Interviewer: The site has a lysine in a loop, flanked by a serine and a proline. It belongs to LolA, an outer membrane lipoprotein carrier protein from Gammaproteobacteria, and the binder is a nanobody.

The target sequence is: MAALSLALLAMSLAKPAPCGQFEQQKMLPGLSKPLVSPGRYGLRDGALVWHSLSPFESTLIIKGSGLYQQLPGQEPVQLASADNPLVASLASLLPAVIQGDQAALETHFVVSQEAAGLRLVPKDALLKAALEAIDVEGQPPALIRMLEPQGGQTLIQLTPGTCQ

The starting binder is: EVQLVESGGGTVQPGGSLRLSCEVSGTTLYEIQMGWDRQAPGKQRELVATIDTDGIIRYADSVKGRFAISRDKDKNTVYLEMNNLKPEDTAVYYCDVILYDEEGGTVHESWGQGTQVTVSS

Modelled complex:
Amino acid sequence: MAALSLALLAMSLAKPAPCGQFEQQKMLPGLSKPLVSPGRYGLRDGALVWHSLSPFESTLIIKGSGLYQQLPGQEPVQLASADNPLVASLASLLPAVIQGDQAALETHFVVSQEAAGLRLVPKDALLKAALEAIDVEGQPPALIRMLEPQGGQTLIQLTPGTCQ
Amino acid sequence: EVQLVESGGGTVQPGGSLRLSCEVSGTTLYEIQMGWDRQAPGKQRELVATIDTDGIIRYADSVKGRFAISRDKDKNTVYLEMNNLKPEDTAVYYCDVILYDEEGGTVHESWGQGTQVTVSS
Repeated sequence: MAALSLALLAMSLAKPAPCGQFEQQKMLPGLSKPLVSPGRYGLRDGALVWHSLSPFESTLIIKGSGLYQQLPGQEPVQLASADNPLVASLASLLPAVIQGDQAALETHFVVSQEAAGLRLVPKDALLKAALEAIDVEGQPPALIRMLEPQGGQTLIQLTPGTCQ
Repeated sequence: EVQLVESGGGTVQPGGSLRLSCEVSGTTLYEIQMGWDRQAPGKQRELVATIDTDGIIRYADSVKGRFAISRDKDKNTVYLEMNNLKPEDTAVYYCDVILYDEEGGTVHESWGQGTQVTVSS
């Protein structure tokens, strides 16, 4: 009985790795419509690899407290304290959202349950000036909406898949 | 200075077809997205189609399956093939480009002057 149950579990479950595709939509100053940035992501060996395909191909690597950028044909370069608070915020929370790590999220955010999912509100006063809230929808996460105090938004759609 | 020159508009009966062209010149900035907006009388300007540097295409729901966007990088030209045209497609169609200024790290959006498409029996 136990051996059969174990075999059925092993045979029936190829659990999705925390990998997939993303599509980011960001409204930038001077644009009438969102800039769409598609890509692929994967979480391996404690590092999130966030590979953007456009407008310029680049890879963000988030490992521990380190944030690195790799351009095609180049060695990874550590980004000293991210110059864009929104980018830094996204980099610090993406691994936690993708992993479903609520304790990691609660380090920097007040996490509340909403009708559509989770709402994250920054604890740090400096981040509050740039980021009103983050909404995470779906199980597993499928939509991340970052809200700015003056009405700006960044949407990230995640499509879970196999690691490639 | 960037120049966007649209052509190919006109009057057509319902069910007809038109092909719009937009040639982009006068810039050395990186063209990260090209596309088409339209504005019908009394309505807000709306997105019709976009194509980015990776060839990723987006359409408004109202035109999916009828319109096809493409580009020719050698001619720096974006096209919109419009098939099975309907009276509600009547509008001024604007070419749209999003440019990246690497030195400033900024993006800029430019539109053409527009070309009229009229669908009437």

How do they meet?

Designer: That lysine, Lys33, forms salt bridges with the binder's Asp37, Asp96 and Glu109. The site also includes the target's Leu31, Pro55 and Phe56 in loops, and Glu23, Leu35, Val36 and Pro38 in strands. Numbering runs sequentially along each chain, with no antibody scheme. Every structure and outcome here is predicted, and none is measured.

Interviewer: The starting design is the current lead. Its Ile56, in CDR2, rests on the target's Pro38. Does Ile56 to Leu make a better predicted binder?

Designer: No, it's about the same, so the edit is set aside. Leucine also rests on Pro38, and the similar hydrophobic bulk probably serves equally well.

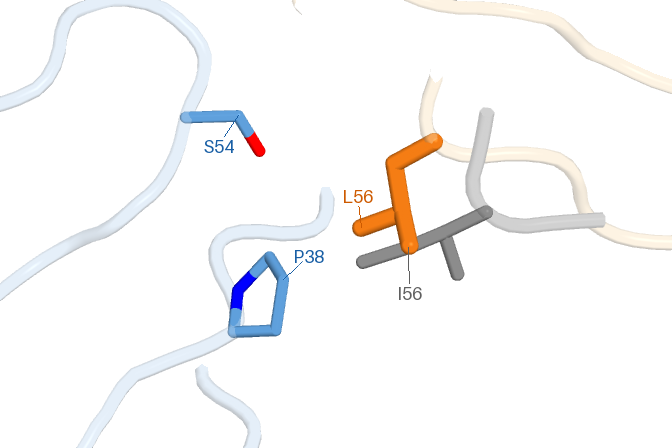
Ile56 to Leu near the target's Pro38 and Ser54, with the old side chain gray, the new one orange and target residues blue. In every panel, a dashed line is a polar contact in that particular model; the text follows the consensus of the predictions, so the two can differ.

Interviewer: Binder Arg58, in CDR2, forms a salt bridge with the target's Glu23 and lies against Val36. Does Arg58 to Ser push predicted affinity up or down?

Designer: Down, and the candidate has no reliable placement on the target. Serine presumably lacks both the reach and the charge to pair with Glu23.

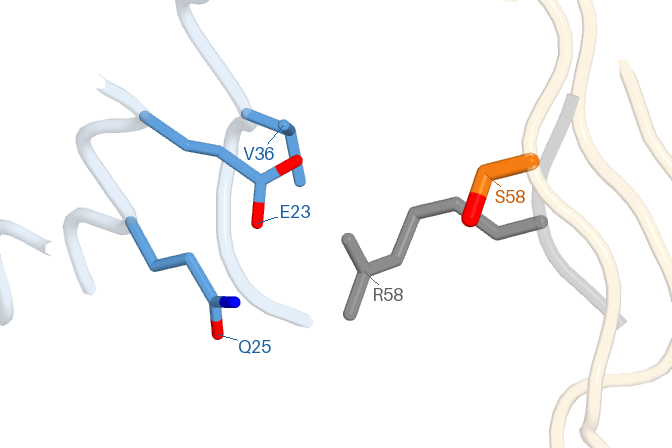
Arg58 to Ser beside the target's Glu23, Gln25 and Val36.

Interviewer: Binder Tyr30, in CDR1, sits against the target's Phe56. With Tyr30 to His and Arg58 to Thr, away from the Glu23 partner's positive charge, would binding suffer?

Designer: Yes, it's predicted to, and the pose becomes uncertain. Losing the salt bridge could explain that, but histidine's share can't be separated out.

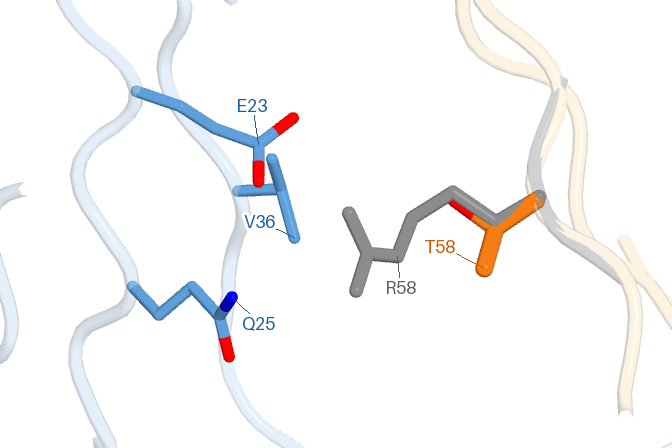
Arg58 to Thr, laid onto the earlier pose, near the target's Glu23, Gln25 and Val36.

Interviewer: Binder Ile98, in CDR3, contacts the target's Leu31. Is Ile98 to Leu expected to enhance affinity, reduce it or be neutral?

Designer: Neutral in the prediction, and it isn't kept. Leucine only grazes the target's Leu31 and Leu35, and binder Glu109 loses its salt bridge to Lys33. The contacts don't explain why that costs so little.

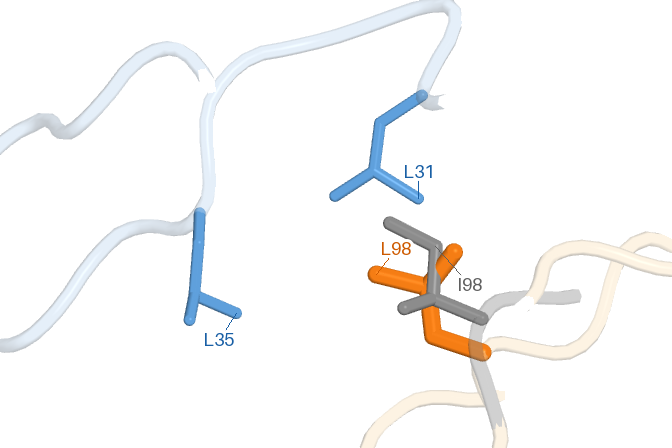
Ile98 to Leu beside the target's Leu31 and Leu35.

Interviewer: Back at the binder residue touching Glu23 and Val36, does Arg58 to Val make a better binder?

Designer: No, a worse one by prediction, with no dependable pose. Valine could suit a hydrophobic neighbour like Val36, but it is short and offers Glu23 nothing.

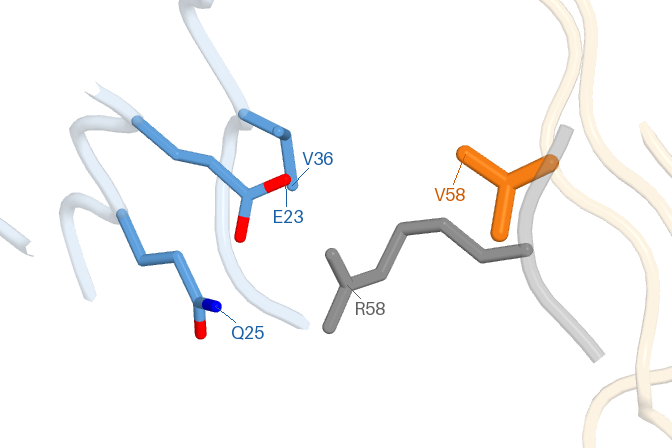
Arg58 to Val near the target's Glu23, Gln25 and Val36.

Interviewer: Binder Glu109, in CDR3, hydrogen-bonds to the target's Ser32, including its backbone, and pairs with Lys33. Which way do Glu109 to Thr and Arg58 to Tyr move affinity?

Designer: Sharply down in the model, leaving the binder's position unclear. The pair removes charged partners for both Lys33 and Glu23, which may be why the drop is so large.

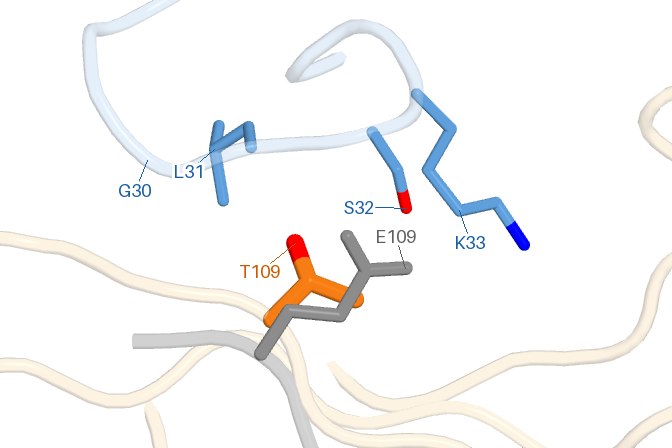
Glu109 to Thr beside the target's Gly30, Leu31, Ser32 and Lys33.

Interviewer: Binder Asp54, in CDR2, brushes the target's Leu53 and Ser54, while Asp96, in CDR3, pairs with Lys33. Would Asp54 to Glu with Asp96 to Gly hurt binding?

Designer: Yes, predicted binding suffers badly, and no trustworthy pose emerges. Glycine can't form the salt bridge, and the longer glutamate may fit poorly. Either edit could be responsible.

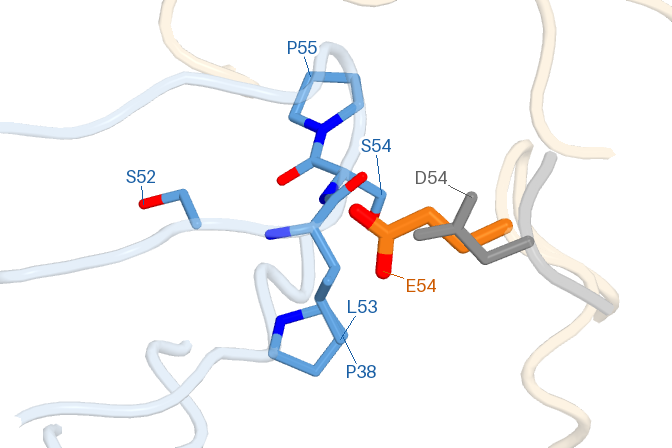
Asp54 to Glu, laid onto the earlier pose, near the target's Pro38, Ser52, Leu53, Ser54 and Pro55.

Interviewer: Binder Ile32, in CDR1, nestles against the target's Leu35, Pro55 and Phe56, and Ile98 meets Leu31. How would you categorise Ile32 to Arg with Ile98 to Lys?

Designer: Strongly affinity-reducing, as predicted, with the placement in doubt. Both put positive charge against hydrophobic surface, where shedding water is probably costly.

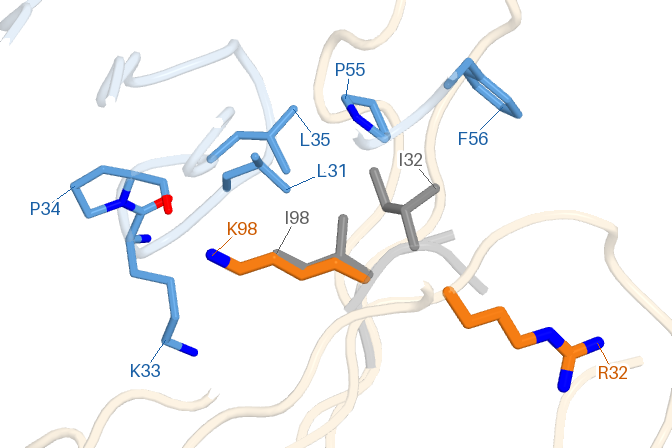
Ile32 to Arg and Ile98 to Lys, laid onto the earlier pose, near the target's Leu31, Lys33, Pro34, Leu35, Pro55 and Phe56.

Interviewer: Take Tyr30 to Arg, at the contact with Phe56, and Arg58 to Ala, at the contact with Glu23. Is that a better binder?

Designer: No, it's computed to be worse, without a settled pose. An arginine elsewhere apparently doesn't make up for the one facing Glu23, though neither edit is isolated.

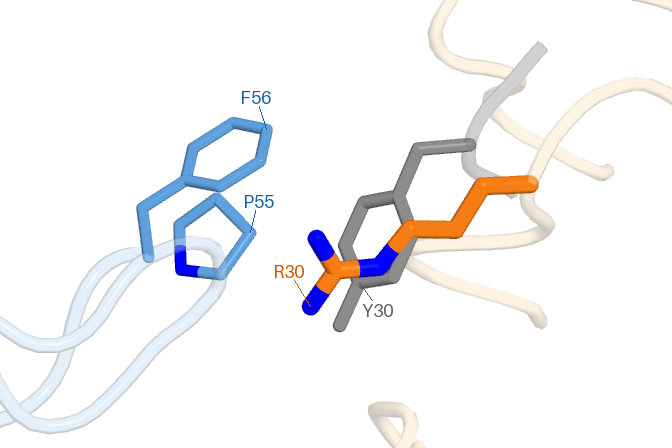
Tyr30 to Arg beside the target's Pro55 and Phe56.

Interviewer: Binder Ile98 and Glu109 both touch the target loop running from Leu31 to Lys33. Do Ile98 to Ala and Glu109 to Asp send affinity up or down?

Designer: Far down in the prediction, and the pose is unresolved. Both side chains get shorter. Alanine may leave Leu31 uncovered, and aspartate may fall short of Ser32 and Lys33 despite keeping the charge.

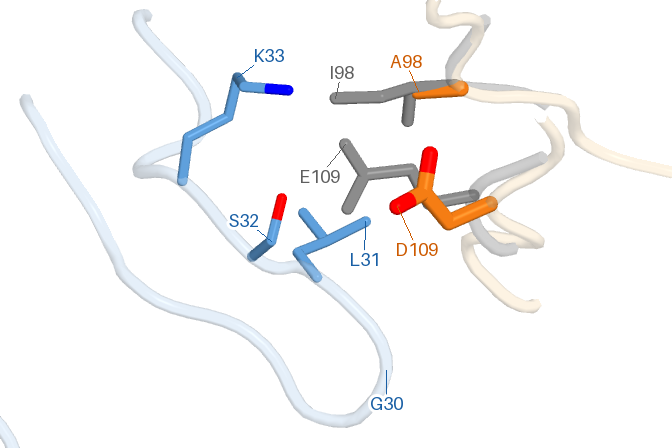
Ile98 to Ala and Glu109 to Asp, laid onto the earlier pose, near the target's Gly30, Leu31, Ser32 and Lys33.

Interviewer: Binder Val107, in CDR3, also leans on the target's Leu31. Would binding suffer with Val107 to Asp?

Designer: Yes, it's expected to, and the model can't place the binder with confidence. A carboxylate likely makes a poor neighbour for leucine, which offers it neither charge nor hydrogen bonds.

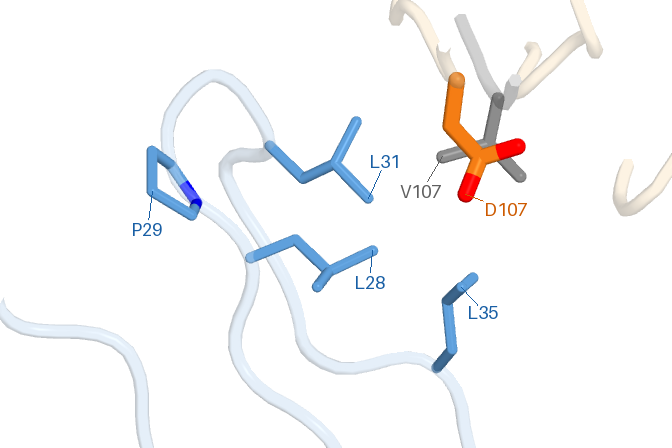
Val107 to Asp near the target's Leu28, Pro29, Leu31 and Leu35.

Interviewer: What category fits Arg58 to Thr on its own, at the contact with Glu23 and Val36?

Designer: Affinity-reducing in the prediction, again with an uncertain pose. So this edit is enough to cause a drop without histidine at binder position 30, probably through the missing salt bridge.

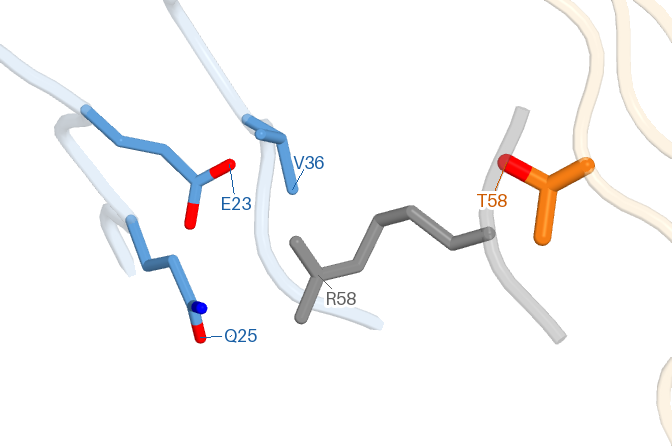
Arg58 to Thr beside the target's Glu23, Gln25 and Val36.

Interviewer: At the binder residues facing Phe56 and Glu23, do Tyr30 to Gln and Arg58 to Met make an improvement?

Designer: No, the predicted binding is worse, and no clear pose forms. Methionine keeps much of arginine's length without its charge, hinting that length isn't enough. But glutamine also removes an aromatic ring, which clouds that reading.

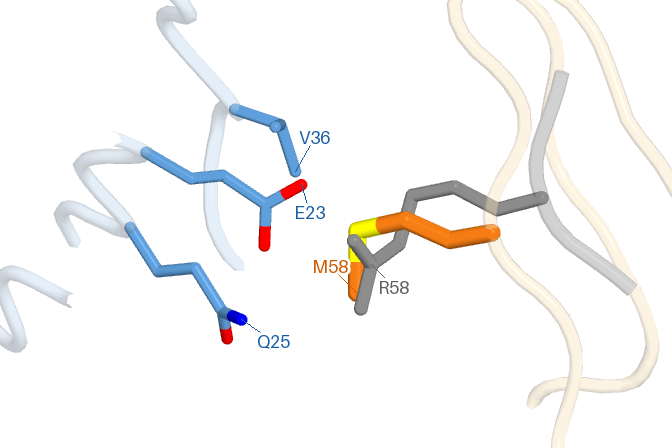
Arg58 to Met near the target's Glu23, Gln25 and Val36.

Interviewer: Binder His108, in CDR3, just skims the target's Leu31, and Tyr30 meets Phe56. Do His108 to Lys and Tyr30 to Trp raise or lower affinity?

Designer: Neither, the prediction suggests, so the starting design remains the current lead. Tryptophan still lies against Phe56, and lysine only skims Leu31. Plausibly one aromatic ring stands in for another, while position 108 is peripheral.

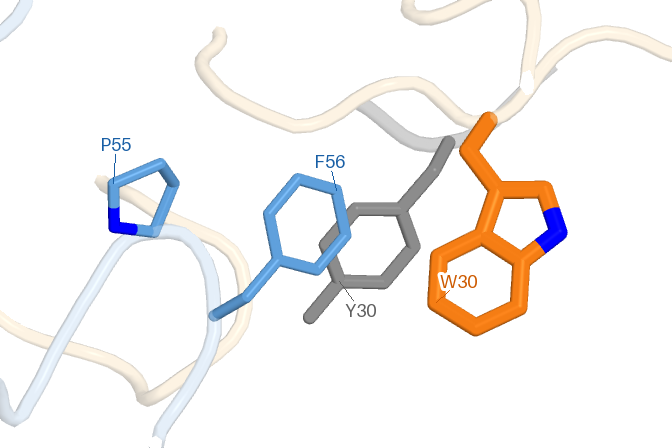
Tyr30 to Trp beside the target's Pro55 and Phe56.

Interviewer: Binder Tyr100, in CDR3, contacts the target's Phe56, as does Ile32, which also reaches Leu35 and Pro55. Would Ile32 to Phe with Tyr100 to Met harm binding?

Designer: Yes, modelled binding weakens and the pose is doubtful. Both replacements are hydrophobic, so shape may matter. Phenylalanine could crowd the patch, or methionine could be a poor substitute for a flat ring.

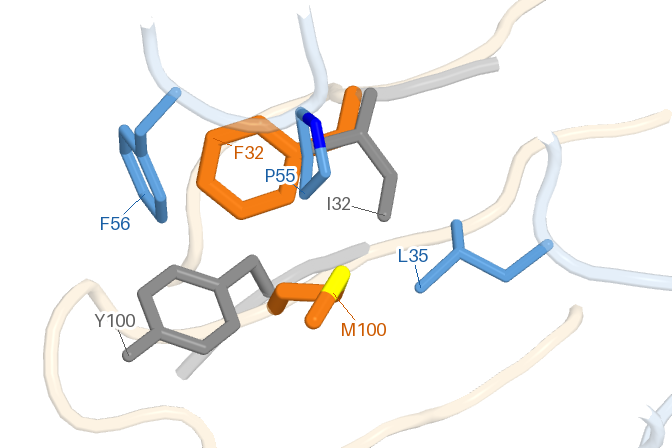
Ile32 to Phe and Tyr100 to Met near the target's Leu35, Pro55 and Phe56.

Interviewer: Binder Asp54 makes only glancing contact with the target's Leu53 and Ser54. How do you categorise Asp54 to Gly?

Designer: Strongly affinity-enhancing in the prediction, and this candidate becomes the current lead. Glycine merely grazes the target's Ser54 and Pro55, so contacts don't explain the gain. It may remove a poorly accommodated charge or let CDR2 turn more easily. Glutamate would do neither, though it appeared only alongside another edit.

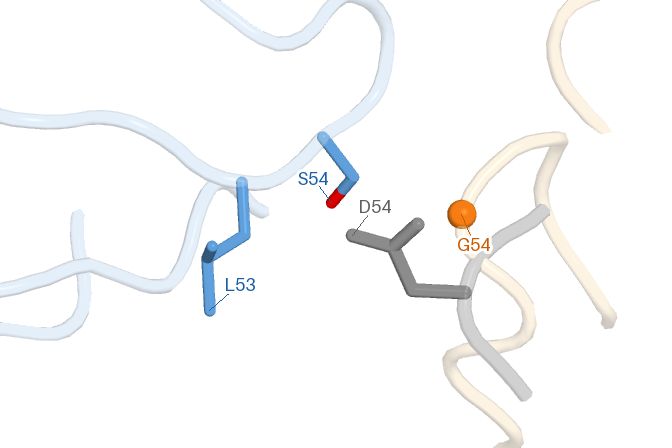
Asp54 to Gly beside the target's Leu53 and Ser54.

Interviewer: With Gly54 kept, binder Thr53 in CDR2 hydrogen-bonds to the backbone of the target's Pro55, and Ile56 rests on Pro38. Do Thr53 to Ser and Ile56 to Leu make a better binder?

Designer: Yes, the prediction improves, and both edits are carried forward. Serine keeps the hydrogen bond, and leucine reaches the target's Val36 as well as Pro38. Binder Asp52 gains contact with Pro55, while Ile32 loses it. CDR2 may be settling more snugly. Leucine alone was neutral, but that was before Gly54, so neither edit can take the credit.

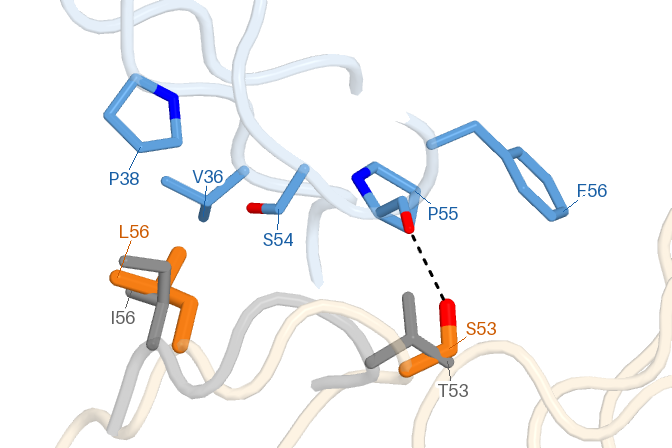
Thr53 to Ser and Ile56 to Leu near the target's Val36, Pro38, Ser54, Pro55 and Phe56.

Interviewer: Which design comes out best overall?

Designer: The one with Thr53 to Ser, Asp54 to Gly and Ile56 to Leu. It is predicted to bind far better than the start, with moderate confidence in the interface.

Its sequence is: EVQLVESGGGTVQPGGSLRLSCEVSGTTLYEIQMGWDRQAPGKQRELVATIDSGGLIRYADSVKGRFAISRDKDKNTVYLEMNNLKPEDTAVYYCDVILYDEEGGTVHESWGQGTQVTVSS

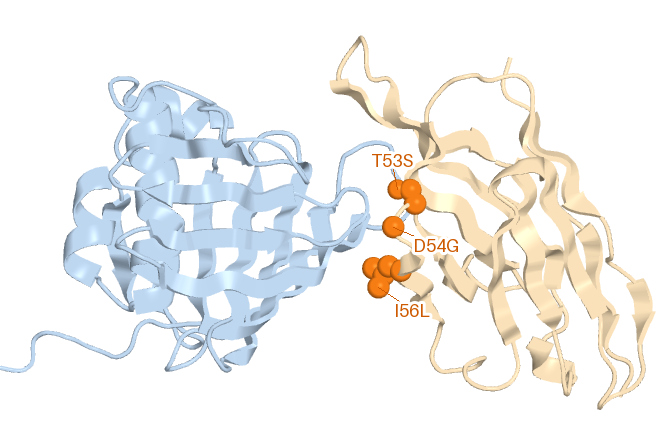
The whole final complex, with the target pale blue, the binder pale orange and side chains that differ from the start as orange spheres.

Interviewer: What does this target want from a binder?

Designer: The predictions favor charged partners for its charged residues. Binder Arg58 faces Glu23, and every candidate replacing it fares worse. Binder Asp37, Asp96 and Glu109 surround Lys33, with Glu109 also bonding to Ser32. The evidence there is less direct, since Asp37 is never edited and the others change only in paired edits.

For the target's Leu31, Leu35 and Phe56, they favor medium-sized hydrophobic side chains at binder positions 32, 98 and 107, with tyrosine or tryptophan at 30. In CDR2, they favor glycine at 54, together with serine at 53 bonding to the target's backbone and leucine at 56 covering Val36 and Pro38.

They argue against putting charge on the hydrophobic contacts at binder positions 32, 98 and 107, removing or shortening the salt-bridging side chains, and keeping an acidic residue at binder position 54.